Designing a helical minibinder for a Marinomonas response regulatory domain

How does a small helical protein grip a surface that mixes oily and polar chemistry? This site, on a response regulatory domain-containing protein from Marinomonas, offers exposed hydrophobic side chains bordered by asparagines and charges of both signs. A binder must cover the hydrophobic part without leaving nearby polar groups short of partners. All structures and outcomes here are computed predictions, and none comes from an experiment.

Target sequence: MVLKEVDTKTDGKPVFKAKVLLAEDNLTNQIVARGLLNLYGVEVVVAENGQKAVEQAESTKFDLIFMDCQMPIMDGYEATRKIRQFTESQTAQDVPIVALSANEMTGDEDECFSAGMNDHIAKPVSQDKLTAILTKWLTSPVCL

Starting binder: SPSWWEIVAKMSGEQAKRARELLKQLMEQYEALMKEASEEDREELEEWFEKAAEELVEIIAKEQ

The 64-residue binder meets the target with its second and third helices. Each step edits the template, meaning the best design so far, and is judged against it. Edits come in pairs, so an outcome belongs to both.

1. Q29E with E40K scores far below the template. In helix 2, Q29 hydrogen-bonds to target N29 and lies against target V32 and P124, while E40 in helix 3 only grazes target D11. The variant cannot be placed reliably. Replacing a neutral amide with a charge beside a hydrophobic surface may be costly.

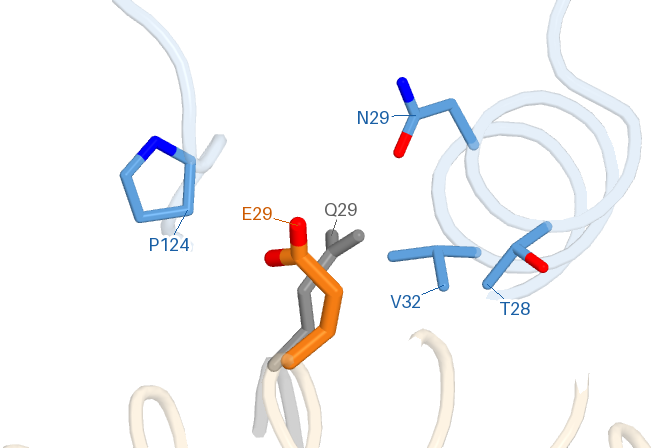
Q29E beside target T28, N29, V32 and P124, with the old side chain gray, the new one orange and target residues blue. Dashes in these pictures mark polar contacts in a single prediction; the text follows the consensus of the predictions, so the two can differ.

2. E40M and I59L also fall far below the template. I59, late in helix 3, rests on target L27, and leucine offers the same volume in a different shape. No dependable binding arrangement emerges, and the contacts do not explain so large a loss.

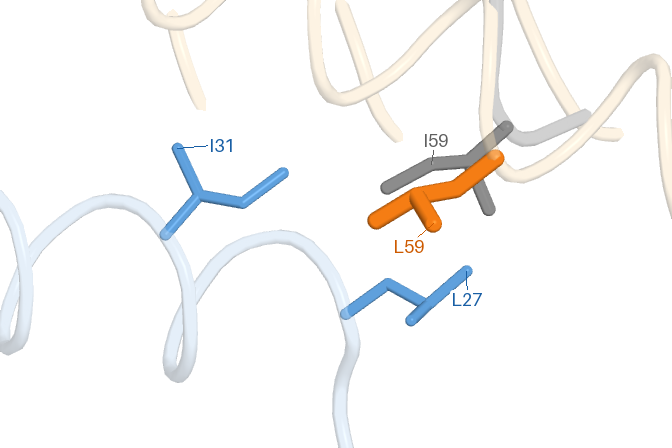
I59L near target L27 and I31.

3. L22E plus D41W scores above the template and replaces it. In helix 3, D41 forms a salt bridge with target K13 but sits near the like charge of target D11. Tryptophan instead spreads across target K13, L39, Y40 and Q127, plausibly trading mixed electrostatics for broad surface contact. In helix 2, E22 gives up leucine's contact with target L27 and adds a hydrogen bond to target T28. Binder L56 and I60 now reach L27.

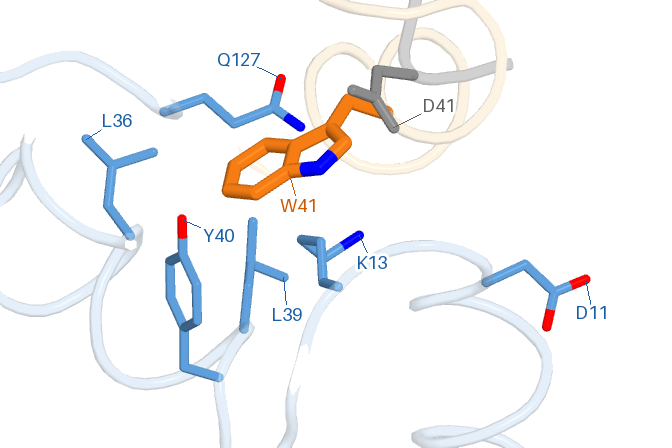
D41W among target D11, K13, L39, Y40 and Q127.

4. With A52F and L56V, both in helix 3, the design scores below the template. A52 only brushes target I31, whereas phenylalanine reaches target I31, V32 and G35. The shorter V56 keeps I31 but loses target L27. That loss or a poor fit of the ring could outweigh the added contact.

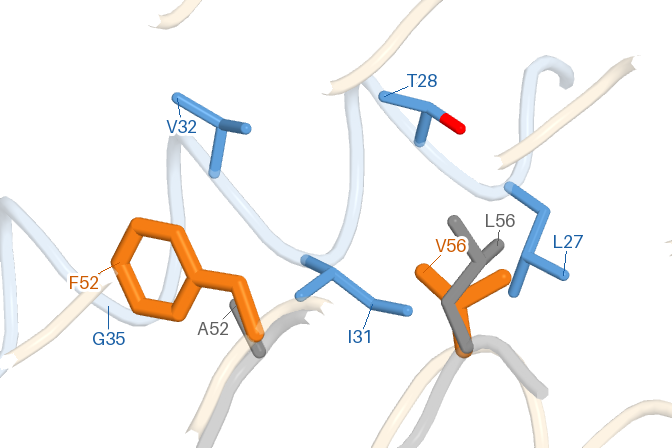
L56V and A52F near target L27, I31, V32 and G35.

5. E40G and W41R leave the design below the template. Position 40 has no lasting contact before or after, although glycine tends to weaken helices. R41 finds a salt bridge with target D128 but abandons the patch that tryptophan covers. An exposed ion pair is probably a poor substitute for that packing.

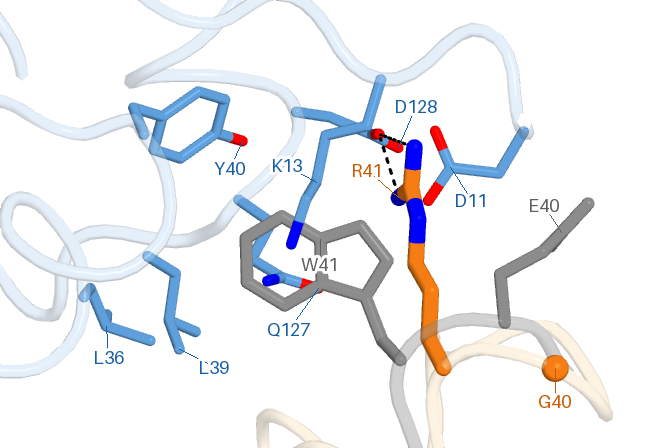
W41R and E40G near target K13, L39, Y40, Q127 and D128.

6. The design with E31R and E44D scores above the template, and both edits carry forward. Position 31, in helix 2, stays clear of the target. In helix 3, D44 keeps the salt bridge to target K13 with a shorter side chain, and binder E40 gains a backbone hydrogen bond to that lysine. This end of the helix may sit more snugly, although binder L26 loses contact with target T28.

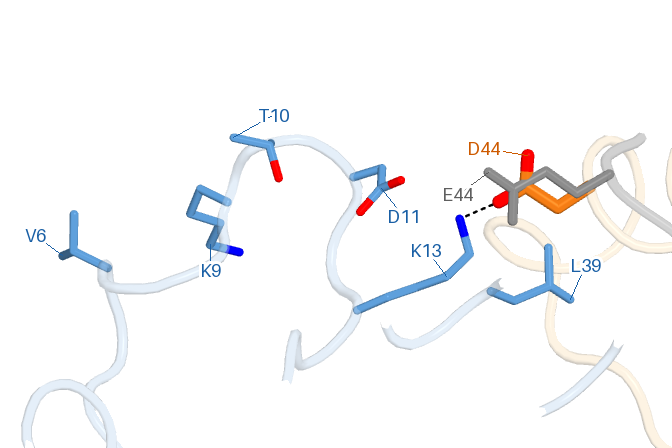
E44D near target D11, K13 and L39.

7. E22N combined with W41G lands far below the template. The edits replace the glutamate bonded to target T28 and remove the ring lying against target K13, L39, Y40 and Q127. The resulting placement is too uncertain to read. Losing so much side chain is a likely cause, though N22 may contribute.

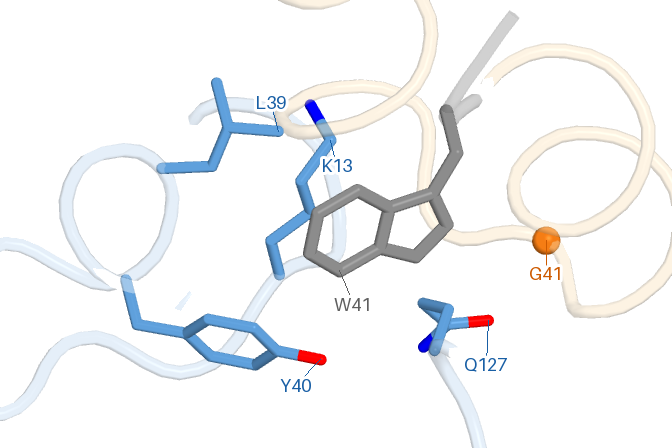
W41G laid onto the earlier design's pose, beside target K13, L39, Y40 and Q127.

8. D44Y and E55L score far below the template. Y44 touches target G35, L36 and L39 but forfeits the salt bridge to target K13. Further along helix 3, L55 loses both the salt bridge to target R34 and the contact with target I31. The binder shifts, and its Q29 leaves target N29 and V32. The two acids may help hold it in register.

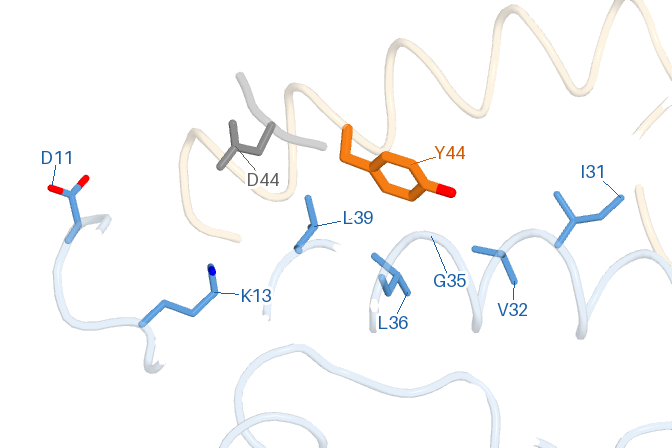
D44Y near target K13, G35, L36 and L39.

9. E21R with W48L scores above the template and takes its place. Position 21, in helix 2, makes no persistent target contact either way. Midway along helix 3, W48 lies on target V32, G35 and L36, while leucine covers G35, L36 and L39. Binder Q25 regains a starting hydrogen bond to target N26, and binder L26 returns to target T28. The smaller side chain may let both helices settle.

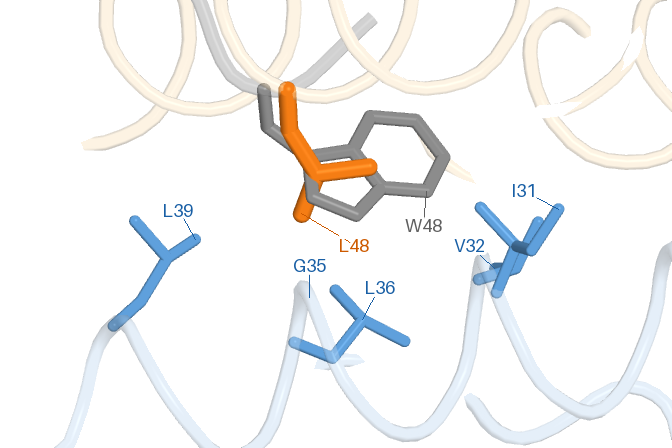
W48L facing target V32, G35, L36 and L39.

10. E6R and S38P score about level with the template, which stays. Position 6, in helix 1, has no steady target partner. In the loop before helix 3, proline turns serine's glancing contact with target Q127 into firmer packing, but binder E40 stops resting on target K13. These small changes may cancel.

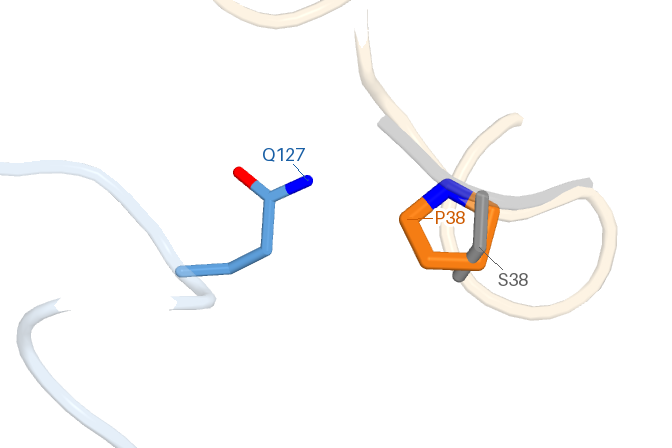
S38P beside target Q127.

11. Together, L48F and I59D score far below the template. F48 touches target V32 and G35 but loses L36 and L39, resembling the earlier tryptophan. D59 still meets target L27, now pressing a carboxylate against a hydrocarbon. Either mismatch could be responsible, and binder Q25 also loses its bond to target N26.

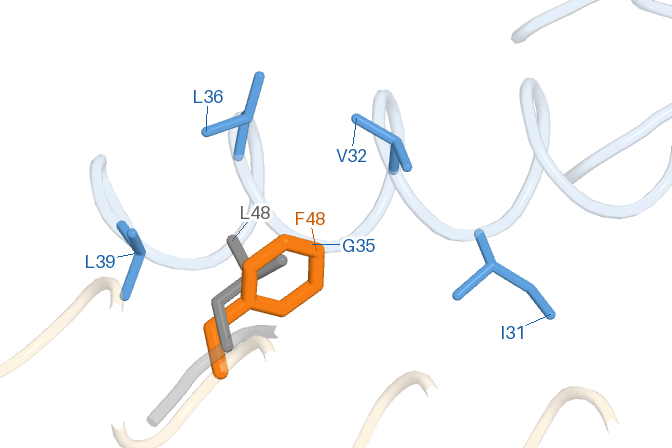
L48F facing target V32, G35, L36 and L39.

12. E36D and L56P put the design far below the template. D36, in helix 2, loses a faint contact with target S126. P56 loses leucine's hold on target L27 and I31, the binder moves, and its I59 also leaves L27. Proline lacks the backbone hydrogen that a helix needs, so distortion of helix 3 is a reasonable explanation.

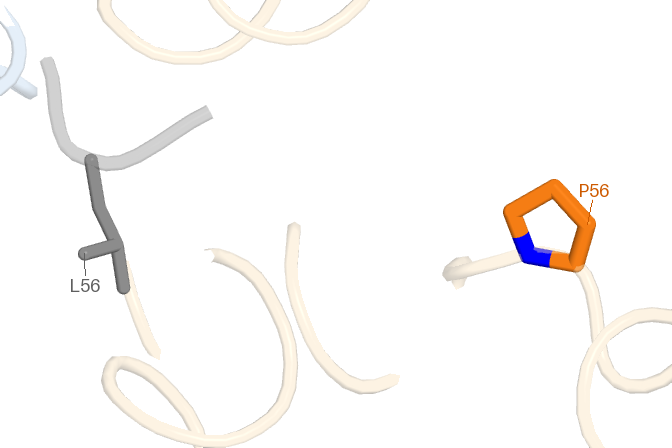
L56P with the old binder laid onto the new pose, where no target residue is close enough to be drawn.

13. E36L paired with I59W scores below the template. L36 loses the slight contact with target S126, and W59 meets target L27 just as isoleucine does. The larger ring finds no additional partner, but the contacts give no clear reason for the decline.

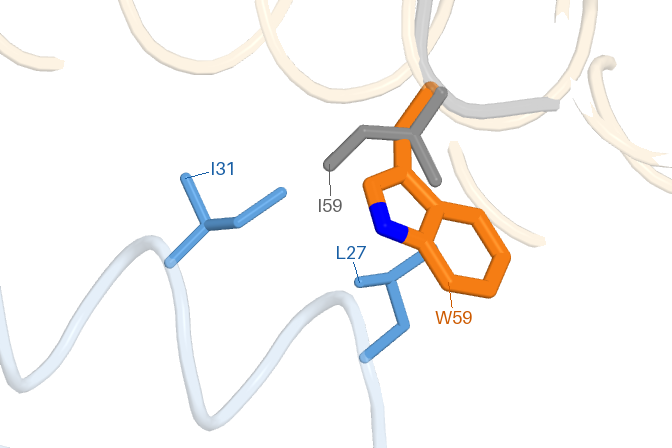
I59W near target L27 and I31.

14. For R18H and L48R, the result is below the template. H18, in helix 2, loses a marginal contact with target L27. R48 keeps target G35 and L39 but loses L36, and brings charge to a nonpolar patch. Binder S38 gains hydrogen bonds to target Q127, apparently too little to compensate.

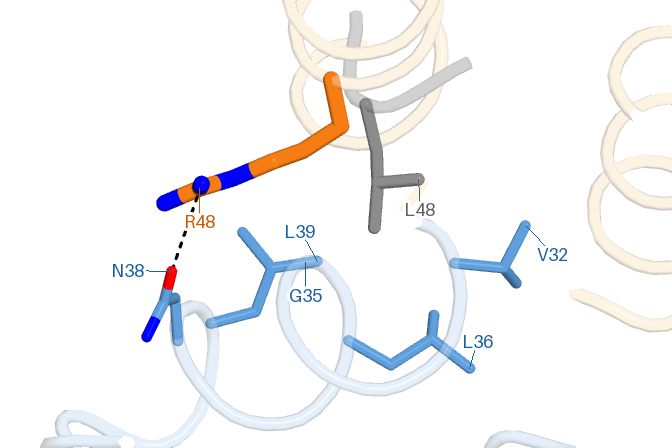
L48R near target G35, L36, N38 and L39.

15. L45Y and E55D score far below the template. In helix 3, L45 skims target L36 and L39, while tyrosine only skims target G35. D55 retains the negative charge yet loses target R34 and I31, and the binder shifts. As with L55 earlier, this suggests that the position needs both glutamate's charge and its reach.

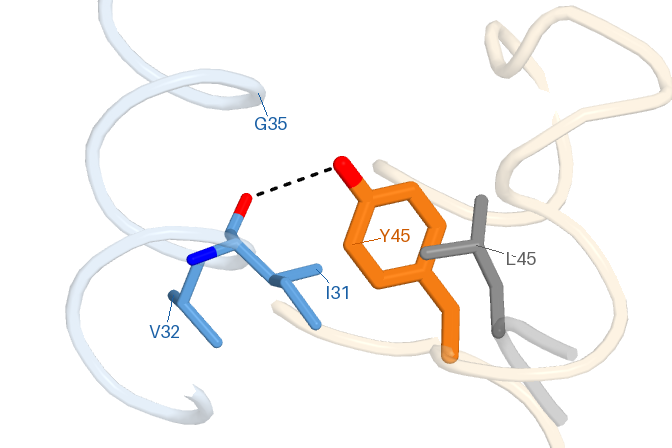
L45Y with the old binder laid onto the new pose, near target I31, V32 and G35.

16. L26M with E40R roughly ties the template and is not kept. In helix 2, methionine extends leucine's contact with target T28 to I31 and V32, while binder Q25 loses its bond to target N26. R40 preserves the packing and backbone hydrogen bond with target K13, suggesting that charge at position 40 matters little here.

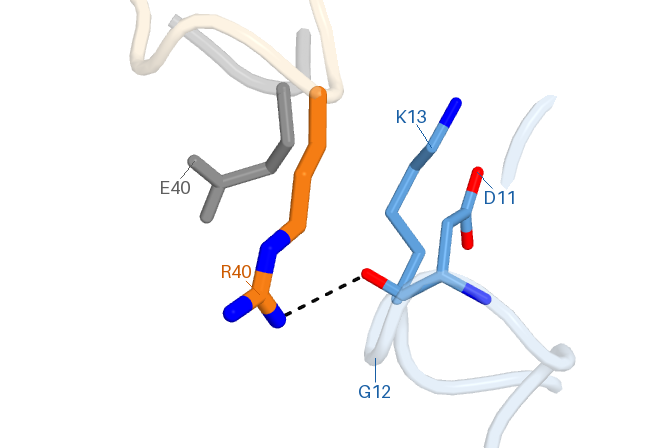
E40R beside target D11, G12 and K13.

17. Q25R and E40L score much the same as the template, which is retained. In helix 2, arginine keeps the hydrogen bond to target N26 and the contact with target T28, and adds packing against N26. L40 still touches target K13, without the backbone bond. Both replacements seem to do most of the old jobs.

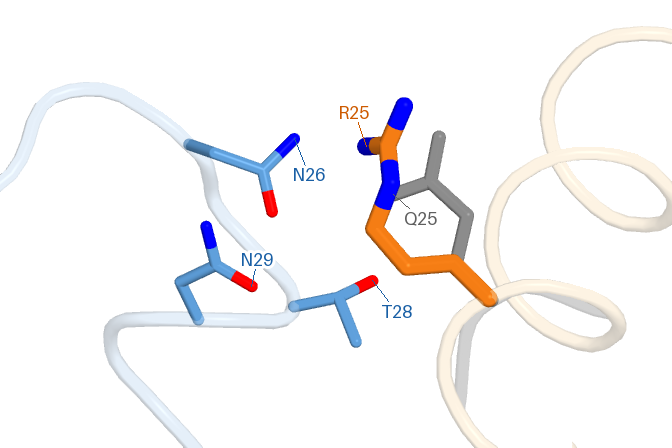
Q25R beside target N26, T28 and N29.

18. L33A with F49L scores below the template. In helix 2, alanine keeps leucine's contact with target L36 but loses target S126. In helix 3, L49 no longer reaches target V32 as phenylalanine does. Shrinking both side chains probably leaves gaps in the interface.

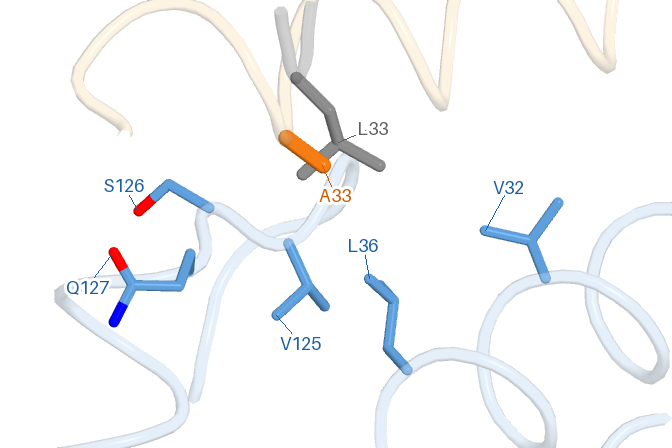
L33A near target V32, L36 and S126.

The best design overall comes from step 9 and carries E21R, L22E, E31R, D41W, E44D and W48L. It scores far above the start, and its predicted interface is a confident one.

Final binder: SPSWWEIVAKMSGEQAKRARRELKQLMEQYRALMKEASEEWREDLEELFEKAAEELVEIIAKEQ

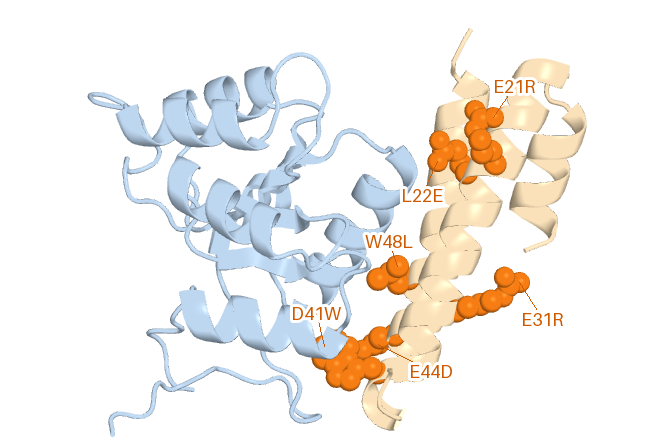
The whole final complex, with the target pale blue, the binder pale orange and side chains that differ from the start shown as orange spheres.

The predictions favor a well-fitted hydrophobic strip along the target's helical face. Binder L56 and I59 cover target L27, F49 meets target V32, L33 meets target L36, and a compact leucine at 48 spans target G35, L36 and L39. At one end, a broad tryptophan at 41 covers target K13, L39, Y40 and Q127.

Around that strip, the favored designs place polar partners: E22 for target T28, glutamine or arginine at 25 for target N26, Q29 for target N29, a short acid at 44 for target K13, and glutamate at 55 for target R34. Position 40 accepts several side chains in the final template.

The computed outcomes argue against charges on the hydrophobic strip, proline within helix 3, aromatic rings at 48, shrinking side chains such as W41, F49 and L56, and giving up the salt bridges at 44 and 55. Because every edit comes with a partner, these preferences remain inferences about the individual positions.